Scientist: The target is an EthD domain-containing protein from an Actinomycetes bacterium, possibly just one domain of it: MVKLVFVAYRKKGMTHEEYVERLKVHAELVMTVKDVTRMRKYVQVHPLPGDANVQFLAARGMTLDDMPDGMAEVWWDSVEDMYAGFSGEEGAKAAQLLVEDEARFLDVDRCIAFLADDKVIFDFGHERA

The starting design is a nanobody: QVQLQESGGGLVQPGGSLRLSCAASGRISSVYSMSWFRQAPGKEREFVAVAFSKWGMPFYADSVQGRFTVSRDDAKNTVYLQMNSLKPEDTAVYYCAIRELDDDDDVVTYWGQGTQVTVSS

Predicted starting complex, target first:
Amino acid sequence: MVKLVFVAYRKKGMTHEEYVERLKVHAELVMTVKDVTRMRKYVQVHPLPGDANVQFLAARGMTLDDMPDGMAEVWWDSVEDMYAGFSGEEGAKAAQLLVEDEARFLDVDRCIAFLADDKVIFDFGHERA
Amino acid sequence: QVQLQESGGGLVQPGGSLRLSCAASGRISSVYSMSWFRQAPGKEREFVAVAFSKWGMPFYADSVQGRFTVSRDDAKNTVYLQMNSLKPEDTAVYYCAIRELDDDDDVVTYWGQGTQVTVSS
Repeated sequence: MVKLVFVAYRKKGMTHEEYVERLKVHAELVMTVKDVTRMRKYVQVHPLPGDANVQFLAARGMTLDDMPDGMAEVWWDSVEDMYAGFSGEEGAKAAQLLVEDEARFLDVDRCIAFLADDKVIFDFGHERA
Repeated sequence: QVQLQESGGGLVQPGGSLRLSCAASGRISSVYSMSWFRQAPGKEREFVAVAFSKWGMPFYADSVQGRFTVSRDDAKNTVYLQMNSLKPEDTAVYYCAIRELDDDDDVVTYWGQGTQVTVSS
């Protein structure tokens, strides 16, 4: 499988709470186009609320500068399936709707996206010794 | 207000090539998409290709995939459609369109007047 990693920054003047609400609306759009675009999995990564990130970064000697508002991960069976999913009239329309909706709540010039492959180094699963 | 003008249409033999241009005038937002559509006599208008200002890869209708290529010249505010290996079924009037968000985050679409492409021996 291949995945898209999308690092999201909200529009200037938007509160984080407004971003979270708009992200729920965006997820509904993704649900309507997931089959046409051949998406296999969609995960939203939300930074933990409260002091968790402040404390973690301080312990590491790091700052909150440029911390994203969140991240999205979307999987396809292959790069070819991803291109095929967005090809044709229905796929291209889905791409337009997604890009337009992103522009309503994201600072698009600041967002970062890349295609990736997971390499699992370890995974304990749900069973513990 | 955005105005679009297509050019580069004409008569070509099967297997030939043409390059269409879509020149935009007026102010466009930084986030937009530009599409090519075509309409053959007696048929519905159909999607050909789309390019995005903020998404680096264009997408194509299945019928033109591998034969047509979209490119952009940002200095000229112009989008091109390179059409290769042309077939009689590609005969149509070709239109370009821009979609963008207005100040109220509503979609606005601007259309060109069209350019005729005829593929015949």

How does it sit?

Colleague: Every structure and outcome here comes from computation, with nothing measured at the bench. Numbering is sequential along each chain, not by an antibody scheme.

The nanobody lies mainly against target helices. In CDR2, its F52, W55, M57 and F59 cover a largely nonpolar patch formed by target Y83, F86, A95 and V99. Its S33 and S35, in CDR1, hydrogen-bond to target Q96, while CDR3 reaches target K11, E100, A103 and R104.

Scientist: The first trial is F59->V + L101->Y. F59 in CDR2 rests on target F86 and A95, and L101 in CDR3 on target A103 and R104. Is the pair deleterious to binding?

Colleague: Yes, it is predicted to be severely deleterious, and no reliable pose emerges. Valine may fall short of the patch, or tyrosine may crowd the helix, but their effects can't be separated.

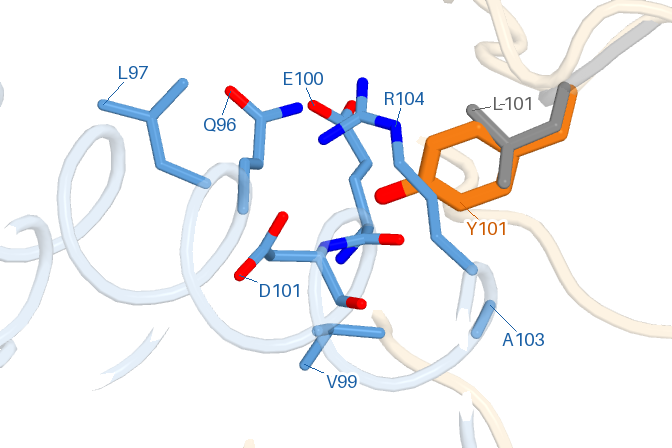
L101->Y laid onto the earlier pose near target A103 and R104, with the old side chain gray, the new one orange and target residues blue. In every panel, a dashed line is a polar contact in that particular model; the text counts only contacts that most of the models share.

Scientist: D105 in CDR3 forms a salt bridge with target K11, lies against target R104 and makes a backbone hydrogen bond to it. After D105->G, how well does the nanobody bind?

Colleague: Probably less well than before, and its predicted placement becomes uncertain. Glycine removes the side chain and adds flexibility, either of which could loosen the loop.

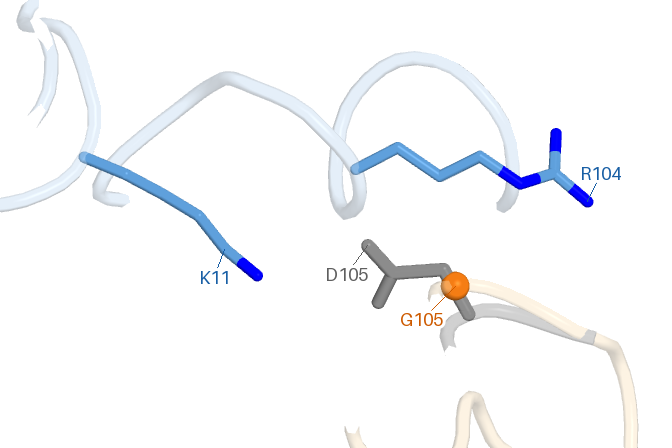
D105->G beside target K11 and R104.

Scientist: The nanobody's own V108, in CDR3, has no lasting target contact. Tell me if V108->F compromises binding.

Colleague: Yes, predicted binding is compromised, with no trustworthy pose. The contacts don't explain it, though a bulky ring might disturb the loop's shape.

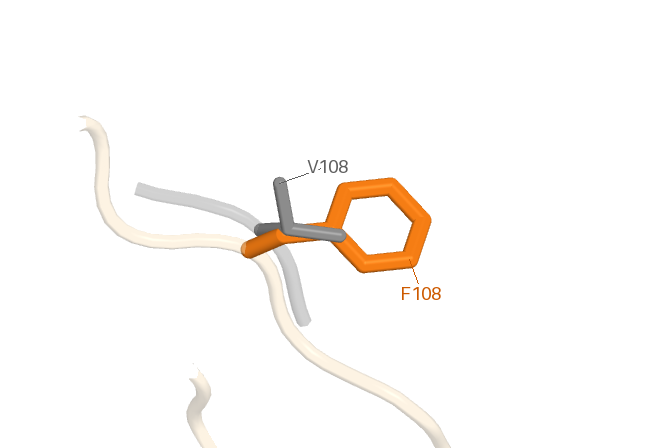
V108->F laid onto the earlier pose, with no target residue close enough to draw.

Scientist: R99 in CDR3 forms a salt bridge with target E100 but sits near the like charge of target K93. Is the binder improved by R99->Y?

Colleague: It appears not; predicted binding worsens sharply, and the pose is unresolved. Losing the salt bridge may cost more than relieving the repulsion gains.

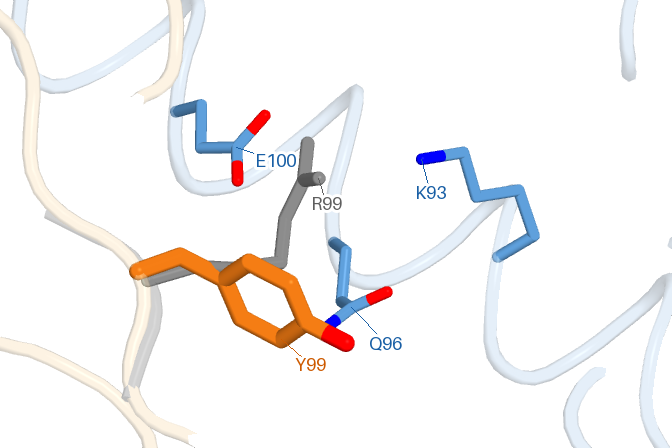
R99->Y laid onto the earlier pose near target K93, Q96 and E100.

Scientist: W55 in CDR2 covers target F86, A95 and V99. Does W55->V favour binding or disfavour it?

Colleague: The prediction strongly disfavours it, leaving no dependable pose. Valine is nonpolar too, but presumably far too small to cover the same surface.

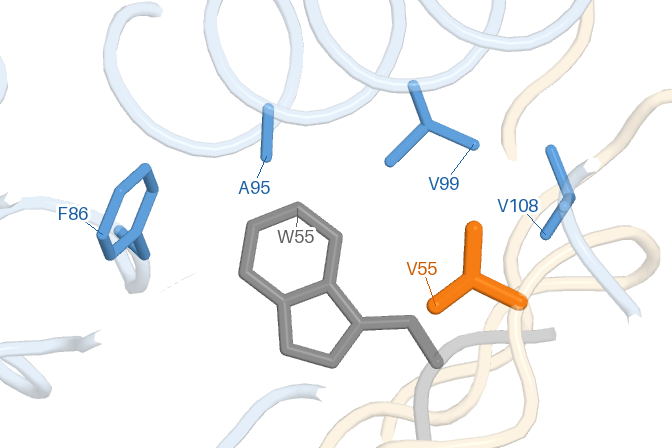
W55->V with target F86, A95, V99 and V108.

Scientist: F52, also in CDR2, lies against target A95, Q96 and V99. Is F52->E deleterious?

Colleague: Yes, heavily so in the prediction, which can't place the nanobody with confidence. The substitution probably sacrifices the ring's packing and buries a charge on a mostly nonpolar surface.

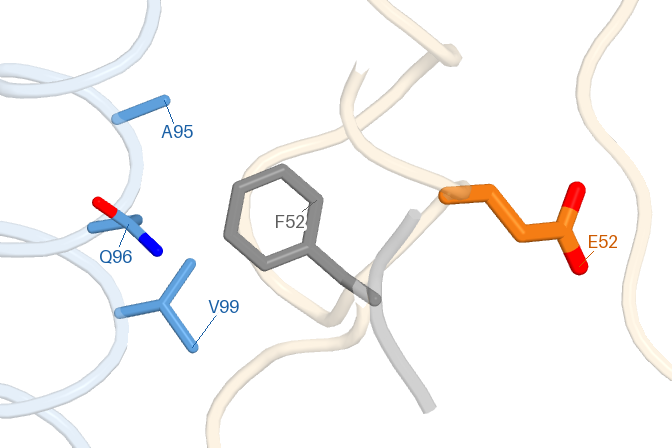
F52->E laid onto the earlier pose near target A95, Q96 and V99.

Scientist: Back to R99, between target E100 and K93. After R99->Q, how well does it bind?

Colleague: Probably far less well than before, again without a settled pose. An aromatic and a flexible polar replacement both fare badly, which suggests that arginine's charge and reach toward target E100 matter.

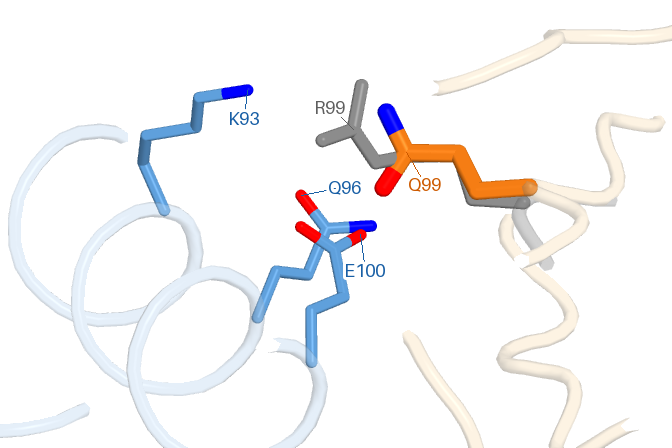
R99->Q laid onto the earlier pose near target K93, Q96 and E100.

Scientist: F52->Y adds a hydroxyl to the ring that touches target A95, Q96 and V99. Tell me if that compromises binding.

Colleague: Yes, predicted binding is badly compromised, and no convincing pose remains. Taken with the glutamate result, this suggests a snug site that tolerates polar groups poorly.

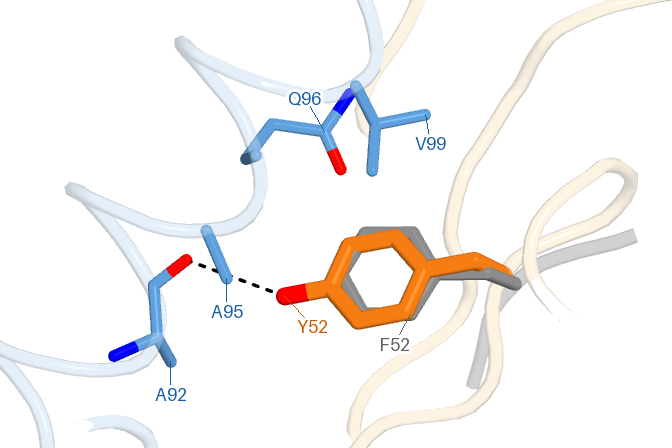
F52->Y with target A92, A95, Q96 and V99.

Scientist: D104 in CDR3 makes no consistent target contact. Is the binder improved by D104->N?

Colleague: It appears so in the prediction, and this becomes the working design. N104 doesn't engage the target either. Removing one charge from a run of aspartates might ease repulsion within the loop, but that is conjecture.

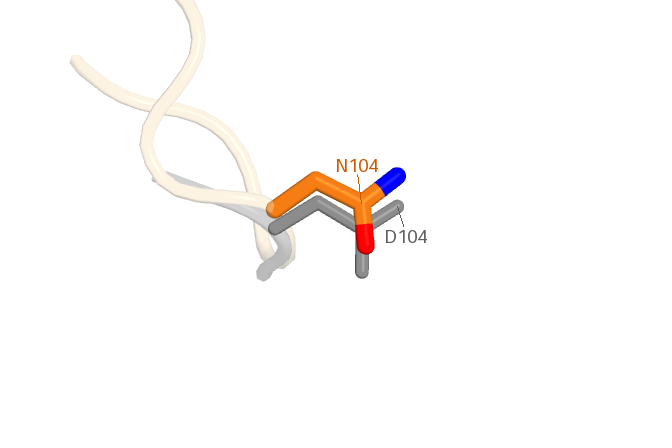
D104->N, with no target residue close enough to draw.

Scientist: M34 in CDR1 has no steady target contact, though it lies between the two serines that bind target Q96. Does M34->V favour binding or disfavour it?

Colleague: The prediction favours it, so V34 joins N104 in the working design. Valine makes no steady target contact, and the salt bridge from D105 to target K11 drops out of this model. This position usually faces a nanobody's core, so internal packing could explain the gain.

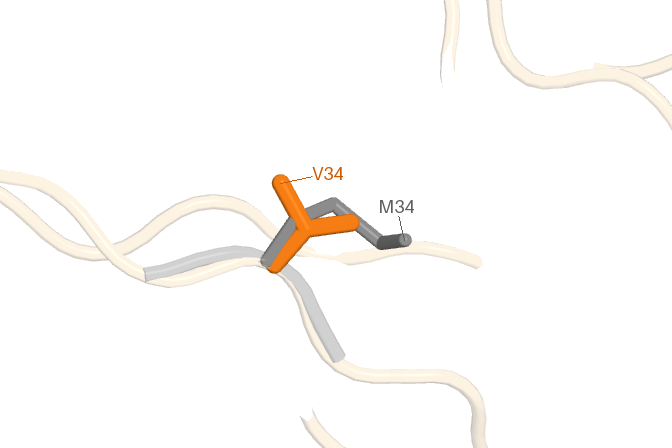
M34->V, with no target residue near enough to show.

Scientist: Next is E100->Q + T109->E, both in the nanobody's CDR3, where neither old residue steadily touches the target. Is the pair deleterious?

Colleague: No; it is predicted to be advantageous, and both substitutions enter the working design. Neither new residue gains a lasting contact, and the nanobody's L101 loses one with target E100. Moving a negative charge along the loop may suit the nearby target charges, but neither substitution can be credited alone.

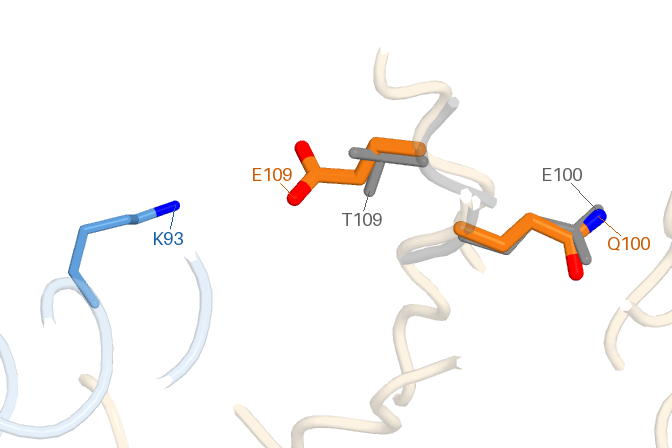
E100->Q + T109->E, with target K93.

Scientist: In this working design, D105 again pairs with target K11, besides packing and hydrogen-bonding with target R104. After D105->G on this background, how well does it bind?

Colleague: Probably less well than before, so D105 stays. This time the modelled pose holds: G105 keeps the backbone hydrogen bond but loses the salt bridge and the packing. L101 regains its contact with target E100, apparently without compensating.

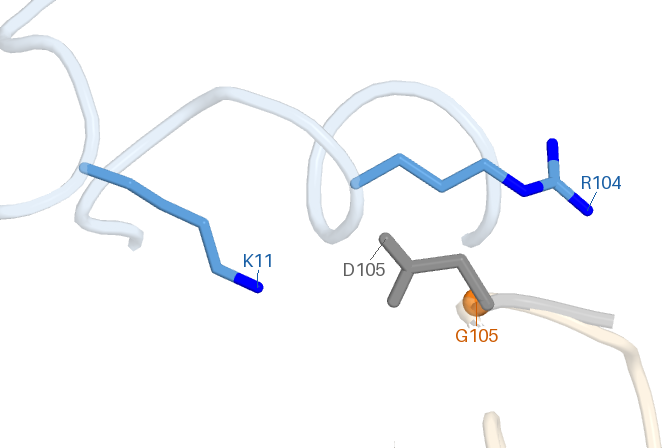
D105->G in the working design, beside target K11 and R104.

Scientist: Now V34->M + E109->D, restoring methionine in CDR1 and shortening the acid in CDR3. Neither old residue holds a target contact. Tell me if this compromises binding.

Colleague: Yes, predicted binding suffers greatly, and the pose becomes unreliable. Undoing the earlier gain at position 34 may contribute, but the two effects aren't separated, and the contacts offer no explanation.

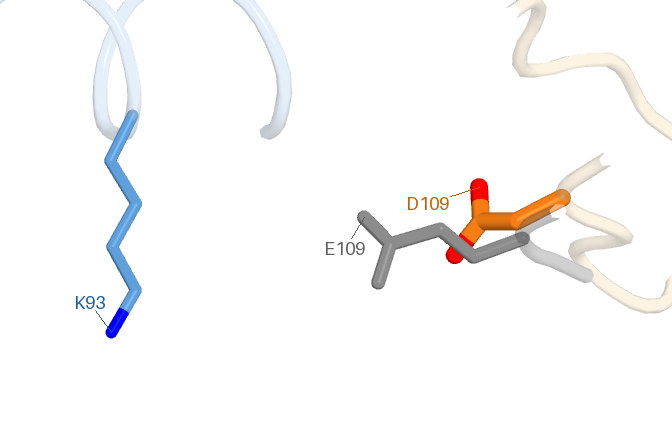
E109->D, with target K93.

Scientist: Take D105 again, with its links to target K11 and R104. Is the binder improved by D105->Q?

Colleague: It appears not; predicted binding hardly changes, and the working design keeps aspartate. Q105 gives up the salt bridge but retains both the packing and the backbone hydrogen bond with target R104. Set against glycine, this suggests that having a side chain here matters more than its charge.

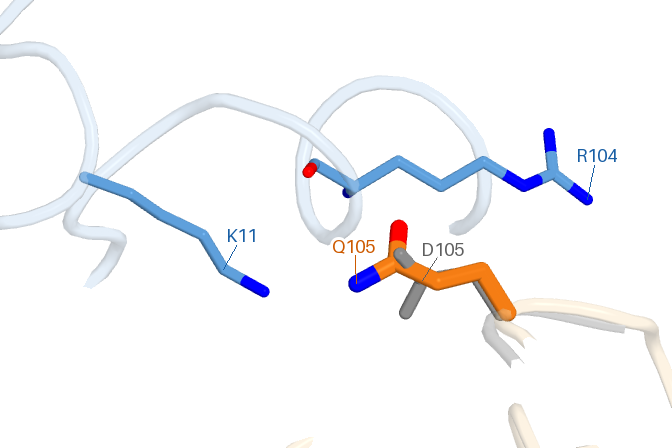
D105->Q beside target K11 and R104.

Scientist: Consider K54->R + D105->F. K54 in CDR2 touches target V108 and forms a salt bridge with target D109, while D105 engages target K11 and R104. Does the pair favour binding or disfavour it?

Colleague: The prediction strongly disfavours it. R54 keeps both contacts and adds a hydrogen bond to the backbone of target V108. F105 lies against target K11 and R104 and keeps the backbone hydrogen bond, but the salt bridge is gone, and the nanobody's F59 loses touch with target A95. The larger side chains may shift the fit, though the contacts don't show which is responsible.

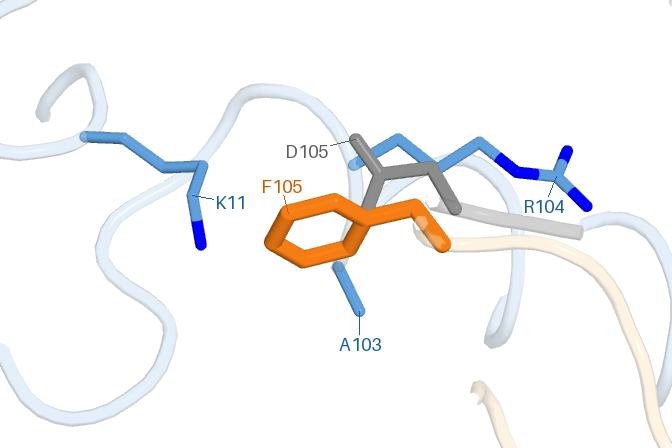
D105->F with target K11, A103 and R104.

Scientist: Which design comes out best overall?

Colleague: The one carrying M34->V + E100->Q + D104->N + T109->E: QVQLQESGGGLVQPGGSLRLSCAASGRISSVYSVSWFRQAPGKEREFVAVAFSKWGMPFYADSVQGRFTVSRDDAKNTVYLQMNSLKPEDTAVYYCAIRQLDDNDDVVEYWGQGTQVTVSS

Its predicted binding is far better than the starting design's, and its interface is modelled with confidence. None of the four substituted residues steadily touches the target, so their benefit is probably indirect. In this model, the nanobody's W55 rests on target F6, V99 and A113, its F59 also reaches target Y83, and its V107 meets target E100.

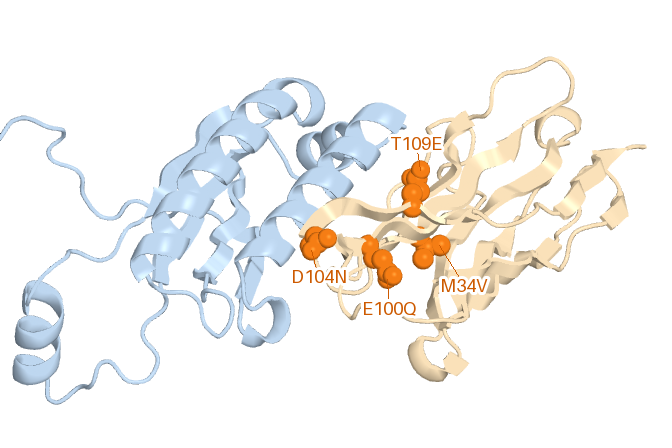
The final complex, with the target pale blue, the nanobody pale orange and the side chains that differ from the start as orange spheres.

Scientist: So what does this target want from a binder?

Colleague: The predictions favour large nonpolar side chains in CDR2: phenylalanine at 52 against target A95, Q96 and V99, and tryptophan at 55. They also favour arginine at 99, facing target E100, and aspartate or glutamine at 105, against target R104. F59, L101 and K54 are worth keeping, though each was changed only in a pair. The serines that bond to target Q96 and the framework contacts of F47 and Y60 around target G88 complete the main interface, but are untested.

On the nanobody, the predictions argue against polar groups at 52, a small residue at 55, neutral replacements at 99, glycine at 105 and phenylalanine at 108. They favour preserving the contact residues and making modest substitutions beside them, such as V34, N104, and Q100 together with E109.